The target is an alpha/beta fold hydrolase from bacteria of the order Hyphomicrobiales, and the chain shown may be one domain of a larger protein. The binding site is largely helical, mixing hydrophobic and aromatic residues such as M81, L85, Y89 and L173 with charged ones such as R13, D80 and D100.

Target sequence: MIAFAAARDHGARIAGAAAMNTVLPGVQPWSKLIADPRIWHFAFHAVPDLPETLVAGRERAYFEFFFNILAGNKAALTEDMRAALVKAYERPEALKAGFDWYRAFERDARHNAKVKPIDTPLFYLRGDADGREIGPYVEGLRAVGAQRLESRVIRNCGEYVPLEAPAQFSQVLRDLRARLETEA

The binder is a nanobody of 126 residues, numbered sequentially along the chain rather than by an antibody scheme.

Starting nanobody: EVQLVESGGGLVQPGGSLRLSCAASGRTYLIISMAWFRQAPGQEREFVAGIIGGGILILYADSVRGRFTNSRDNSKNTLYLQMNSLRAEDTAVYYCAAEVVPFFGSLDDPRLYQYWGQGTLVTVSS

Backbone model:
């Protein structure tokens, strides 16, 4: 859910990128994930206007639900960090922007189905707390043209990698920088 | 709380250069990403450049790629934007922004940034 993602053609171009715990719409195993009833929030967040109406004023309760089911290292999500995350999205425009990201998924899926080679160096990261193997996600990215892909599993970690595993996160960033410097 | 203060704006001729600075203070340990946005009169804020993780992941809008360099000095908690080969269309108020960690959304969406500086005006005119 929390991601630094390579934007293929959706915005700024970059020299290199990292993506964490996400699937690109339309990239395997996308179809399996959107059919999983445990991933109900993708559909709810995509509904026009209703998620904002229901969540506004109750942001802490809504995000606390996801903190508790998506974090692996829950102790690392301190009250200070949880409060800061909730405060960031209590702004109506921030909440709407978050849901707009989900609303773009179908268009993004169609765009990604018309894939061409991706020359940008990529790191794909997953925490291990959700029990899903990283292999299918790496294979999906390669199948849509990721030619310079490296991957890493982050141990004892869920969706909130920078907060749950800051030392491992920092090491991954240093490794990406070194790779970019060598391949440039 | 995080405070951001921009500096370095001014008047420059086309083809010239400027370097913008954004000094961050306060609870900066919560910040994972910082970015530059700009806003010309009558326009929406536009993403210019972003830095994630102390400068390792660097993003540029296509309109500035190759002309602008984004960097960060972590010892001073300061974000820099070196702007070269400036054009009239680069005229705008430039804003520094910072966010904790995106829960969901795109890093180029200004609505997701909770901390903003007051802006610094860049004018490119002959």
């Amino acid at each position: 859910m929390i991601a630094f993602a390579a934007a293929r053609d959706h915005g700024a171009r970059i020299a290199g990128a990292a993506a964490m715990n996400t699937v690109l719409p339309g990239v395997q195993p996308w179809s399996k994930l959107i059919a999983d009833p445990r991933i109900w929030h993708f559909a709810f967040h995509a509904v026009p206007d209703l998620p904002e109406t229901l969540v506004a004023g109750r942001e802490r309760a809504y995000f606390e639900f996801f903190f508790n089911i998506l974090a692996g290292n829950k102790a690392a999500l301190t009250e200070d960090m949880r409060a800061a995350l909730v405060k960031a999205y209590e702004r109506p425009e921030a909440l709407k922007a978050g849901f707009d990201w989900y609303r773009a998924f179908e268009r993004d899926a169609r765009h990604n189905a018309k894939v061409k080679p991706i020359d940008t160096p990529l790191f794909y990261l997953r925490g291990d707390a959700d029990g899903r193997e990283i292999g299918p996600y790496v294979e999906g990215l390669r199948a849509v043209g990721a030619q310079r892909l490296e991957s890493r599993v982050i141990r004892n970690c869920g969706e909130y990698v920078p907060l749950e595993a800051p030392a491992q996160f920092s090491q991954v960033l240093r490794d990406l920088r070194a790779r970019l410097e060598t391949e440039a | 709380e995080v405070q951001l203060v921009e500096s370095g704006g001014g008047l420059v001729q086309p083809g010239g250069s400027l370097r913008l600075s954004c000094a961050a203070s306060g609870r900066t340990y919560l910040i994972i990403s910082m970015a530059w946005f700009r806003q010309a009169p009558g326009q929406e804020r536009e993403f210019v450049a972003g830095i994630i993780g102390g400068g390792i992941l660097i993003l540029y809008a296509d309109s500035v790629r190759g002309r602008f360099t984004n960097s960060r000095d972590n010892s001073k908690n300061t974000l820099y934007l070196q702007m070269n080969s400036l054009r009239a269309e680069d005229t705008a108020v430039y804003y520094c922004a910072a966010e904790v960690v995106p829960f969901f959304g795109s890093l180029d969406d200004p609505r997701l940034y909770q901390y903003w500086g007051q802006g610094t005006l860049v004018t490119v005119s002959s």

Every structure and every effect on binding described here is computed, not measured. Each mutant carries substitutions in the nanobody and is compared with the template, the best design up to that point.

## Y29S, M34S, R111G and L112F

What happens when Y29S and M34S in CDR1 are combined with R111G and L112F in CDR3?

Predicted binding is essentially unchanged. Y29 hydrogen-bonds to target D80, R111 forms a salt bridge with target D100, and L112 packs against target Y89, A94 and A97. Of the replacements, only G111 even grazes the target, at A97, and position 34 makes no lasting contact before or after. The nanobody shifts, and new packing, including its I32 against target F169, may offset the losses.

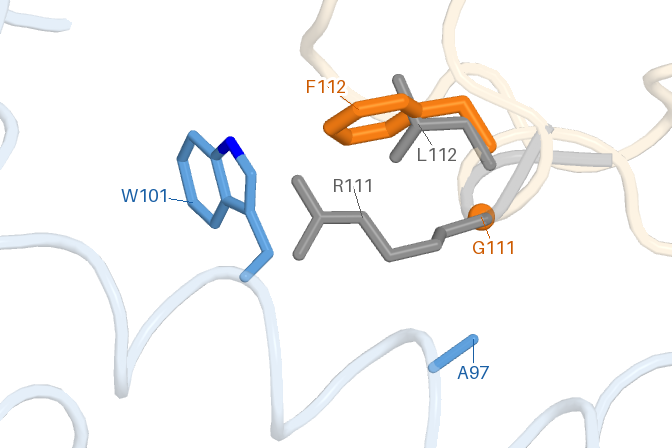
R111G and L112F near target A97 and W101, with the old binder laid onto the new pose; old side chains are gray, new ones orange and target residues blue. Each close-up shows one of several predicted models, with close polar atoms joined by dashes; the discussion ignores those that don't recur across predictions.

## R27H, I52F, I58Y and Y113H

How does the nanobody respond to R27H, I52F, I58Y and Y113H together?

Its predicted affinity stays about level. H27 gives up arginine's salt bridge to target D80. In CDR2, I52 packs against target F4, whereas F52 only brushes target M20 and F169, and Y58 remains as peripheral as the isoleucine it replaces. H113 keeps the hydrogen bond to target R91, which runs through the backbone and so needs no particular side chain.

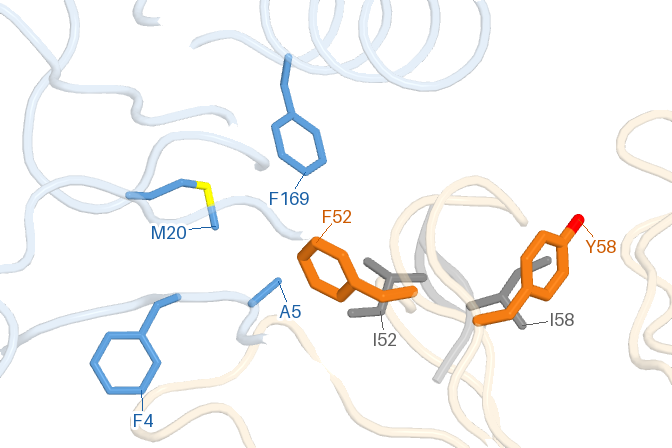
I52F and I58Y with target F4, A5, M20 and F169.

## P102M

Does P102M, in CDR3, make a difference?

Predicted binding is much the same. Proline lightly touches target I2, A3 and Y89, and the longer, more flexible methionine lightly touches I2 and A3. Neither is well packed in this pose, which may be why the exchange matters little.

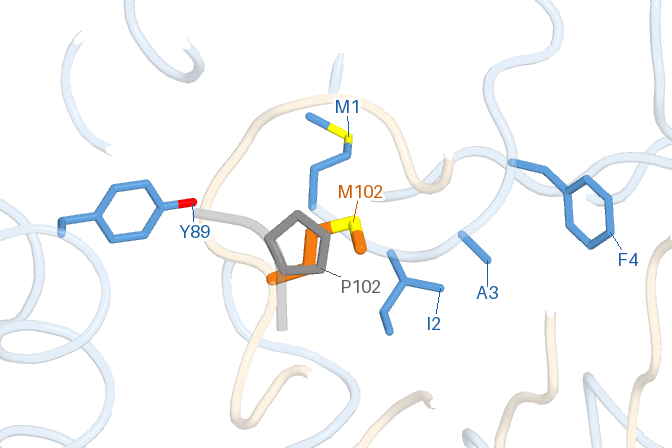
P102M with target M1, I2, A3, F4 and Y89.

## V100A, G105D, L112H and Q114H

What comes of making V100A, G105D, L112H and Q114H, all in CDR3?

The result is a large predicted loss, and the mutant cannot be placed reliably on the target. In the template, V100 rests on target L85, G105 skims target W101, L112 lies against target Y89, A94 and A97, and Q114 meets target A88. Trimming the valine and adding charge or polarity beside this mostly nonpolar surface could each be costly, but their effects cannot be separated.

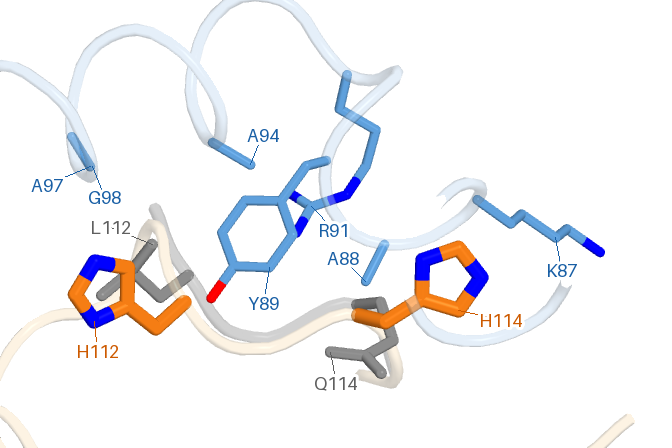
L112H and Q114H laid onto the earlier design's pose, with target K87, A88, Y89, R91, A94, A97 and G98.

## F104V

What does F104V do at the middle of CDR3?

It leaves predicted affinity about where it was. F104 sits among target F63, G98, F99, W101 and Y102, with a backbone hydrogen bond to target Y89, while the smaller valine keeps only the contact with W101. The nanobody's I56 and L57 meanwhile reach target R177, which may compensate. Despite its extensive packing, the ring appears dispensable.

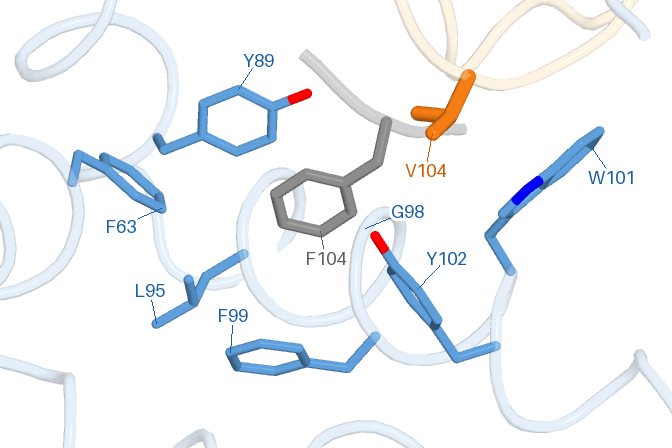
F104V with target F63, Y89, L95, G98, F99, W101 and Y102.

## R111Q

What if R111Q puts a neutral amide in place of the CDR3 arginine?

There is no clear predicted gain or loss. Besides its salt bridge to target D100, R111 packs against target E93 and A97 and makes a backbone hydrogen bond to target R91, but it also lies near the like charge of target K96. Glutamine only grazes A97, in a shifted pose. Losing an attraction and a repulsion together may roughly cancel out.

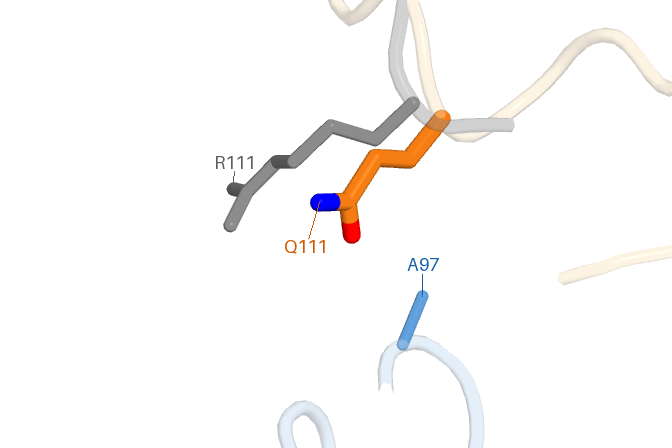
R111Q beside target A97, with the old binder laid onto the new pose.

## R111K

And what if the same position takes lysine, in R111K?

Predicted affinity rises, and this mutant becomes the template. Lysine packs against target A97, without arginine's salt bridge to target D100 or its close approach to target K96. The pose shifts, bringing the nanobody's I32 onto target F169 and its I56 and L57 onto target R177. Those R177 contacts also appear with R111Q, so they seem insufficient to explain the gain. Lysine may suit the spot because it is slimmer than arginine and, unlike glutamine or glycine, still positive.

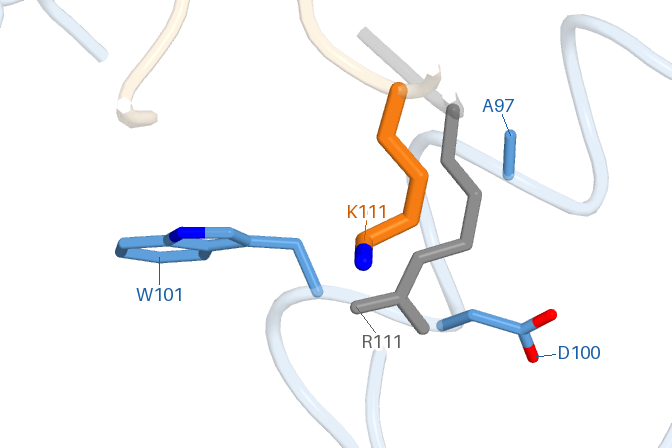
R111K with target A97, D100 and W101, the old binder laid onto the new pose.

## L30F, G53E, L57I and F104Y

How do L30F, G53E, L57I and F104Y fare together?

Predicted binding is greatly reduced, and no dependable pose emerges. In the template, L30 packs against target M81, G53 lies just within reach of target L173, L57 rests on target L176 and R177, and F104 now meets target M1, T22 and W101. Glutamate would bring bulk and charge next to a leucine, making it a plausible cause, though any of the others could contribute.

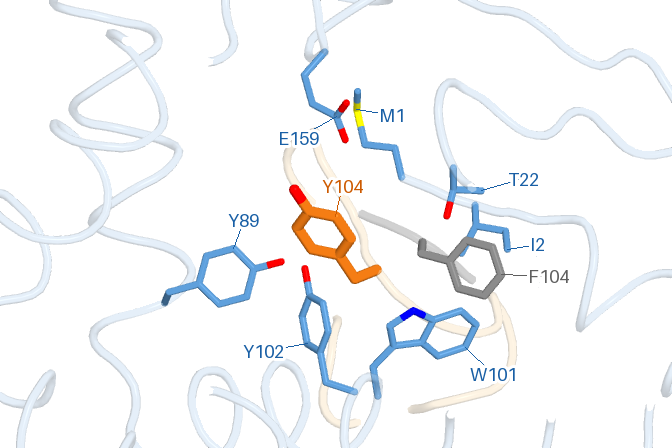
F104Y with target M1, I2, T22, Y89, W101, Y102 and E159.

## Y29D, L30I, P102M and L107S

What is the effect of Y29D and L30I in CDR1 alongside P102M and L107S in CDR3?

They bring a predicted gain, and all four pass into the template. I30 keeps leucine's contact with target M81 and adds target A84. P102 packs against target P162 and L163 in the preceding template, whereas M102 reaches target I2 and M20. D29 loses tyrosine's hydrogen bond to target D80, and S107 loses leucine's faint touch on target A5.

The new hydrophobic packing may help, as may placing polar side chains where there is no lasting contact. No single substitution can be credited, and P102M alone made little predicted difference in the starting design.

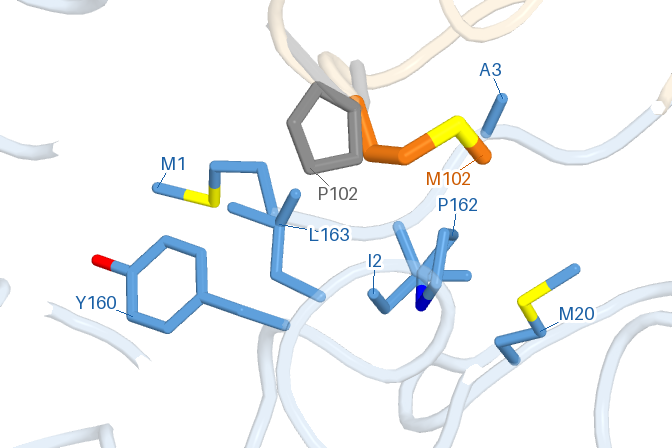
P102M with target M1, I2, A3, M20, Y160, P162 and L163.

## I52P

What follows from I52P in CDR2?

Predicted affinity falls sharply. I52 packs against target L173, which proline hardly reaches, and the nanobody's I32 loses target F169. Proline also restricts the backbone and removes its amide hydrogen, so it may disturb CDR2 as well as thinning the hydrophobic contact.

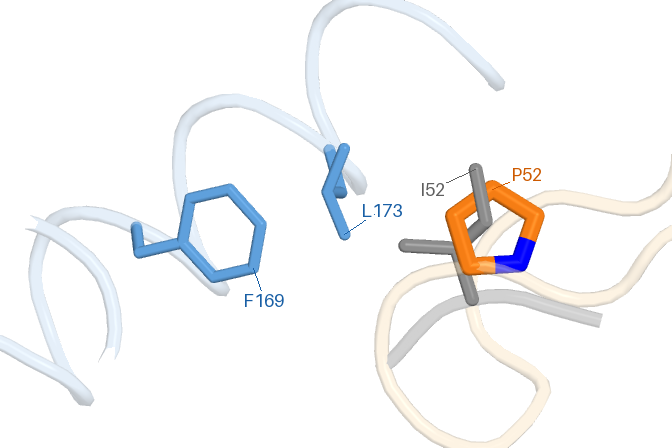
I52P with target F169 and L173.

## F104M and L112V

Where does pairing F104M with L112V lead?

Predicted binding is improved, and the template takes on both substitutions. F104 packs against target W101, while methionine only brushes that residue and target M1. L112 has no lasting contact by this stage, and valine just touches W101. The nanobody's I32 also loses target F169. These contacts do not explain the gain, and neither substitution is tested alone.

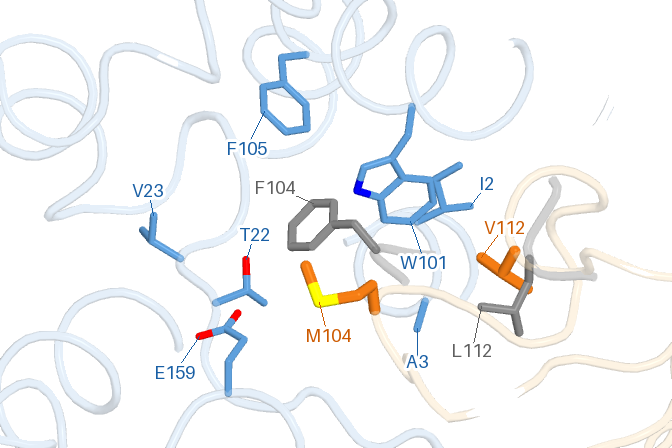
F104M and L112V with target I2, A3, T22, V23, W101, F105 and E159.

## R27K

What does the exchange of positive residues in R27K do in CDR1?

Predicted affinity falls, and the template keeps its arginine. Lysine preserves the salt bridge to target D80 and adds packing against target A84, but the nanobody's I30 loses target M81. That lost packing may matter, or arginine's broad guanidinium group may pair better with the aspartate. Charge alone evidently does not settle the choice here.

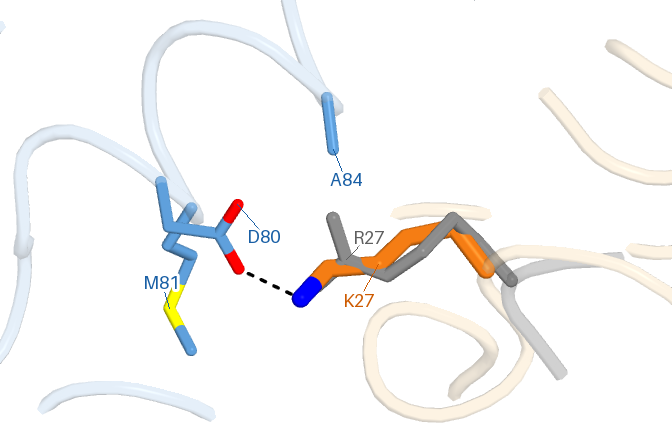
R27K with target D80, M81 and A84.

## G53L and G105P

What happens when two glycines are replaced through G53L and G105P?

A large predicted loss follows. G53 only skims target L173, and G105 target M1 and W101. Their replacements pack more, L53 against target A18 and P105 against target I2 and W101. However, the pose shifts, the nanobody's R27 loses its salt bridge to target D80, and its I30 and I52 come off target M81 and L173. One or both glycines may provide clearance or backbone freedom that the template's fit needs.

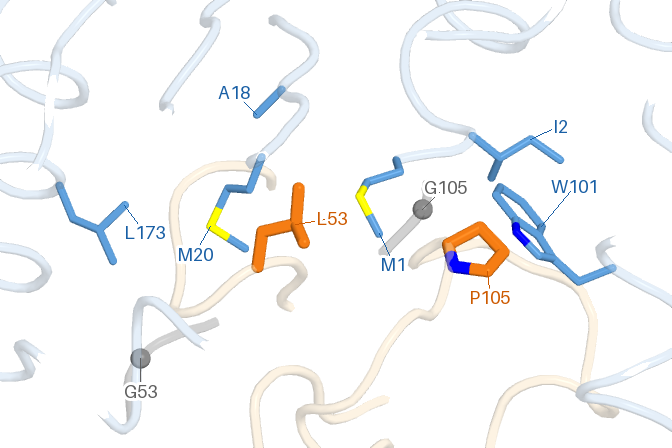
G105P and G53L with target M1, I2, A18, M20, W101 and L173.

## F103Y and Y115L

How does CDR3 respond to F103Y together with Y115L?

Predicted binding is severely reduced, leaving no trustworthy pose. F103 has no lasting target contact in the template, while Y115 packs against target A88. Leucine may not reproduce that flat aromatic contact, or the hydroxyl added at 103 may disturb the loop. The pair does not reveal which.

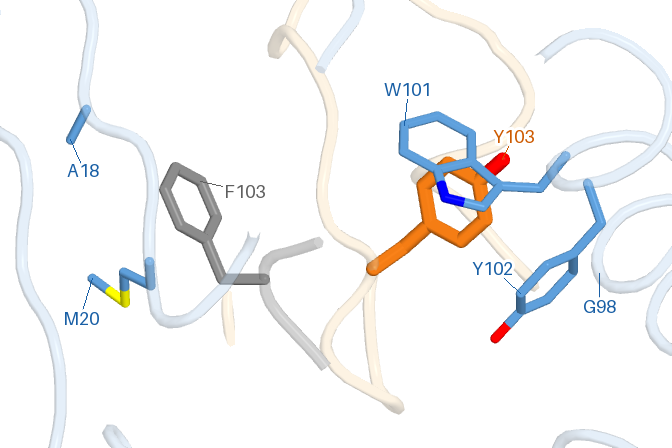
F103Y laid onto the earlier design's pose, with target A18, M20, G98, W101 and Y102.

## I52P with M104 and V112

What does I52P do now that the template includes F104M and L112V?

Predicted affinity again falls steeply. As before, isoleucine packs against target L173 and proline scarcely touches it. This time no other contact is lost, which points toward a local problem at position 52.

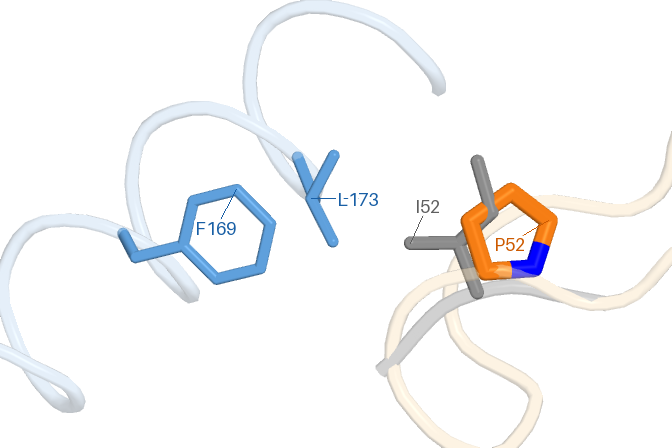
I52P with target F169 and L173.

## The resulting design and what the target favors

The best design is the template formed with F104M and L112V, which also carries Y29D, L30I, P102M, L107S and R111K. Its predicted binding is greatly improved over the start, and its interface is modelled with confidence.

Final nanobody: EVQLVESGGGLVQPGGSLRLSCAASGRTDIIISMAWFRQAPGQEREFVAGIIGGGILILYADSVRGRFTNSRDNSKNTLYLQMNSLRAEDTAVYYCAAEVVMFMGSSDDPKVYQYWGQGTLVTVSS

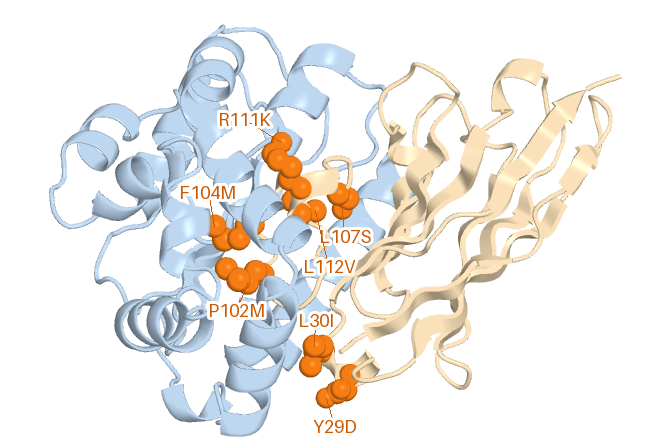
The whole final complex, with the target pale blue, the binder pale orange and side chains that differ from the start as orange spheres.

The predictions favor a largely hydrophobic interface with a few well-placed charges. In CDR1, arginine at 27 pairs with target D80 and is preferred to lysine, while I30 covers target M81 and A84 and I32 meets target P162. In CDR2, the aliphatic I52, I56 and L57 lie along the target helix bearing L173, L176 and R177. Framework D62 and R65 meet target R13.

In CDR3, V101 packs against target L85 and L163, M102 against target Y89, and Q114 and Y115 against target A88, with Q114 also hydrogen-bonding to target Y89 and R91. Position 111 favors lysine, which lies against target A97, D100 and W101. Position 104 needs no aromatic ring, and positions 29 and 107 accept small polar residues.

The predictions argue most directly against proline at 52. They also favor keeping G53, G105, F103 and Y115, although that evidence comes only from combined substitutions. Added bulk that makes new local contacts while displacing the rest of the nanobody is best avoided.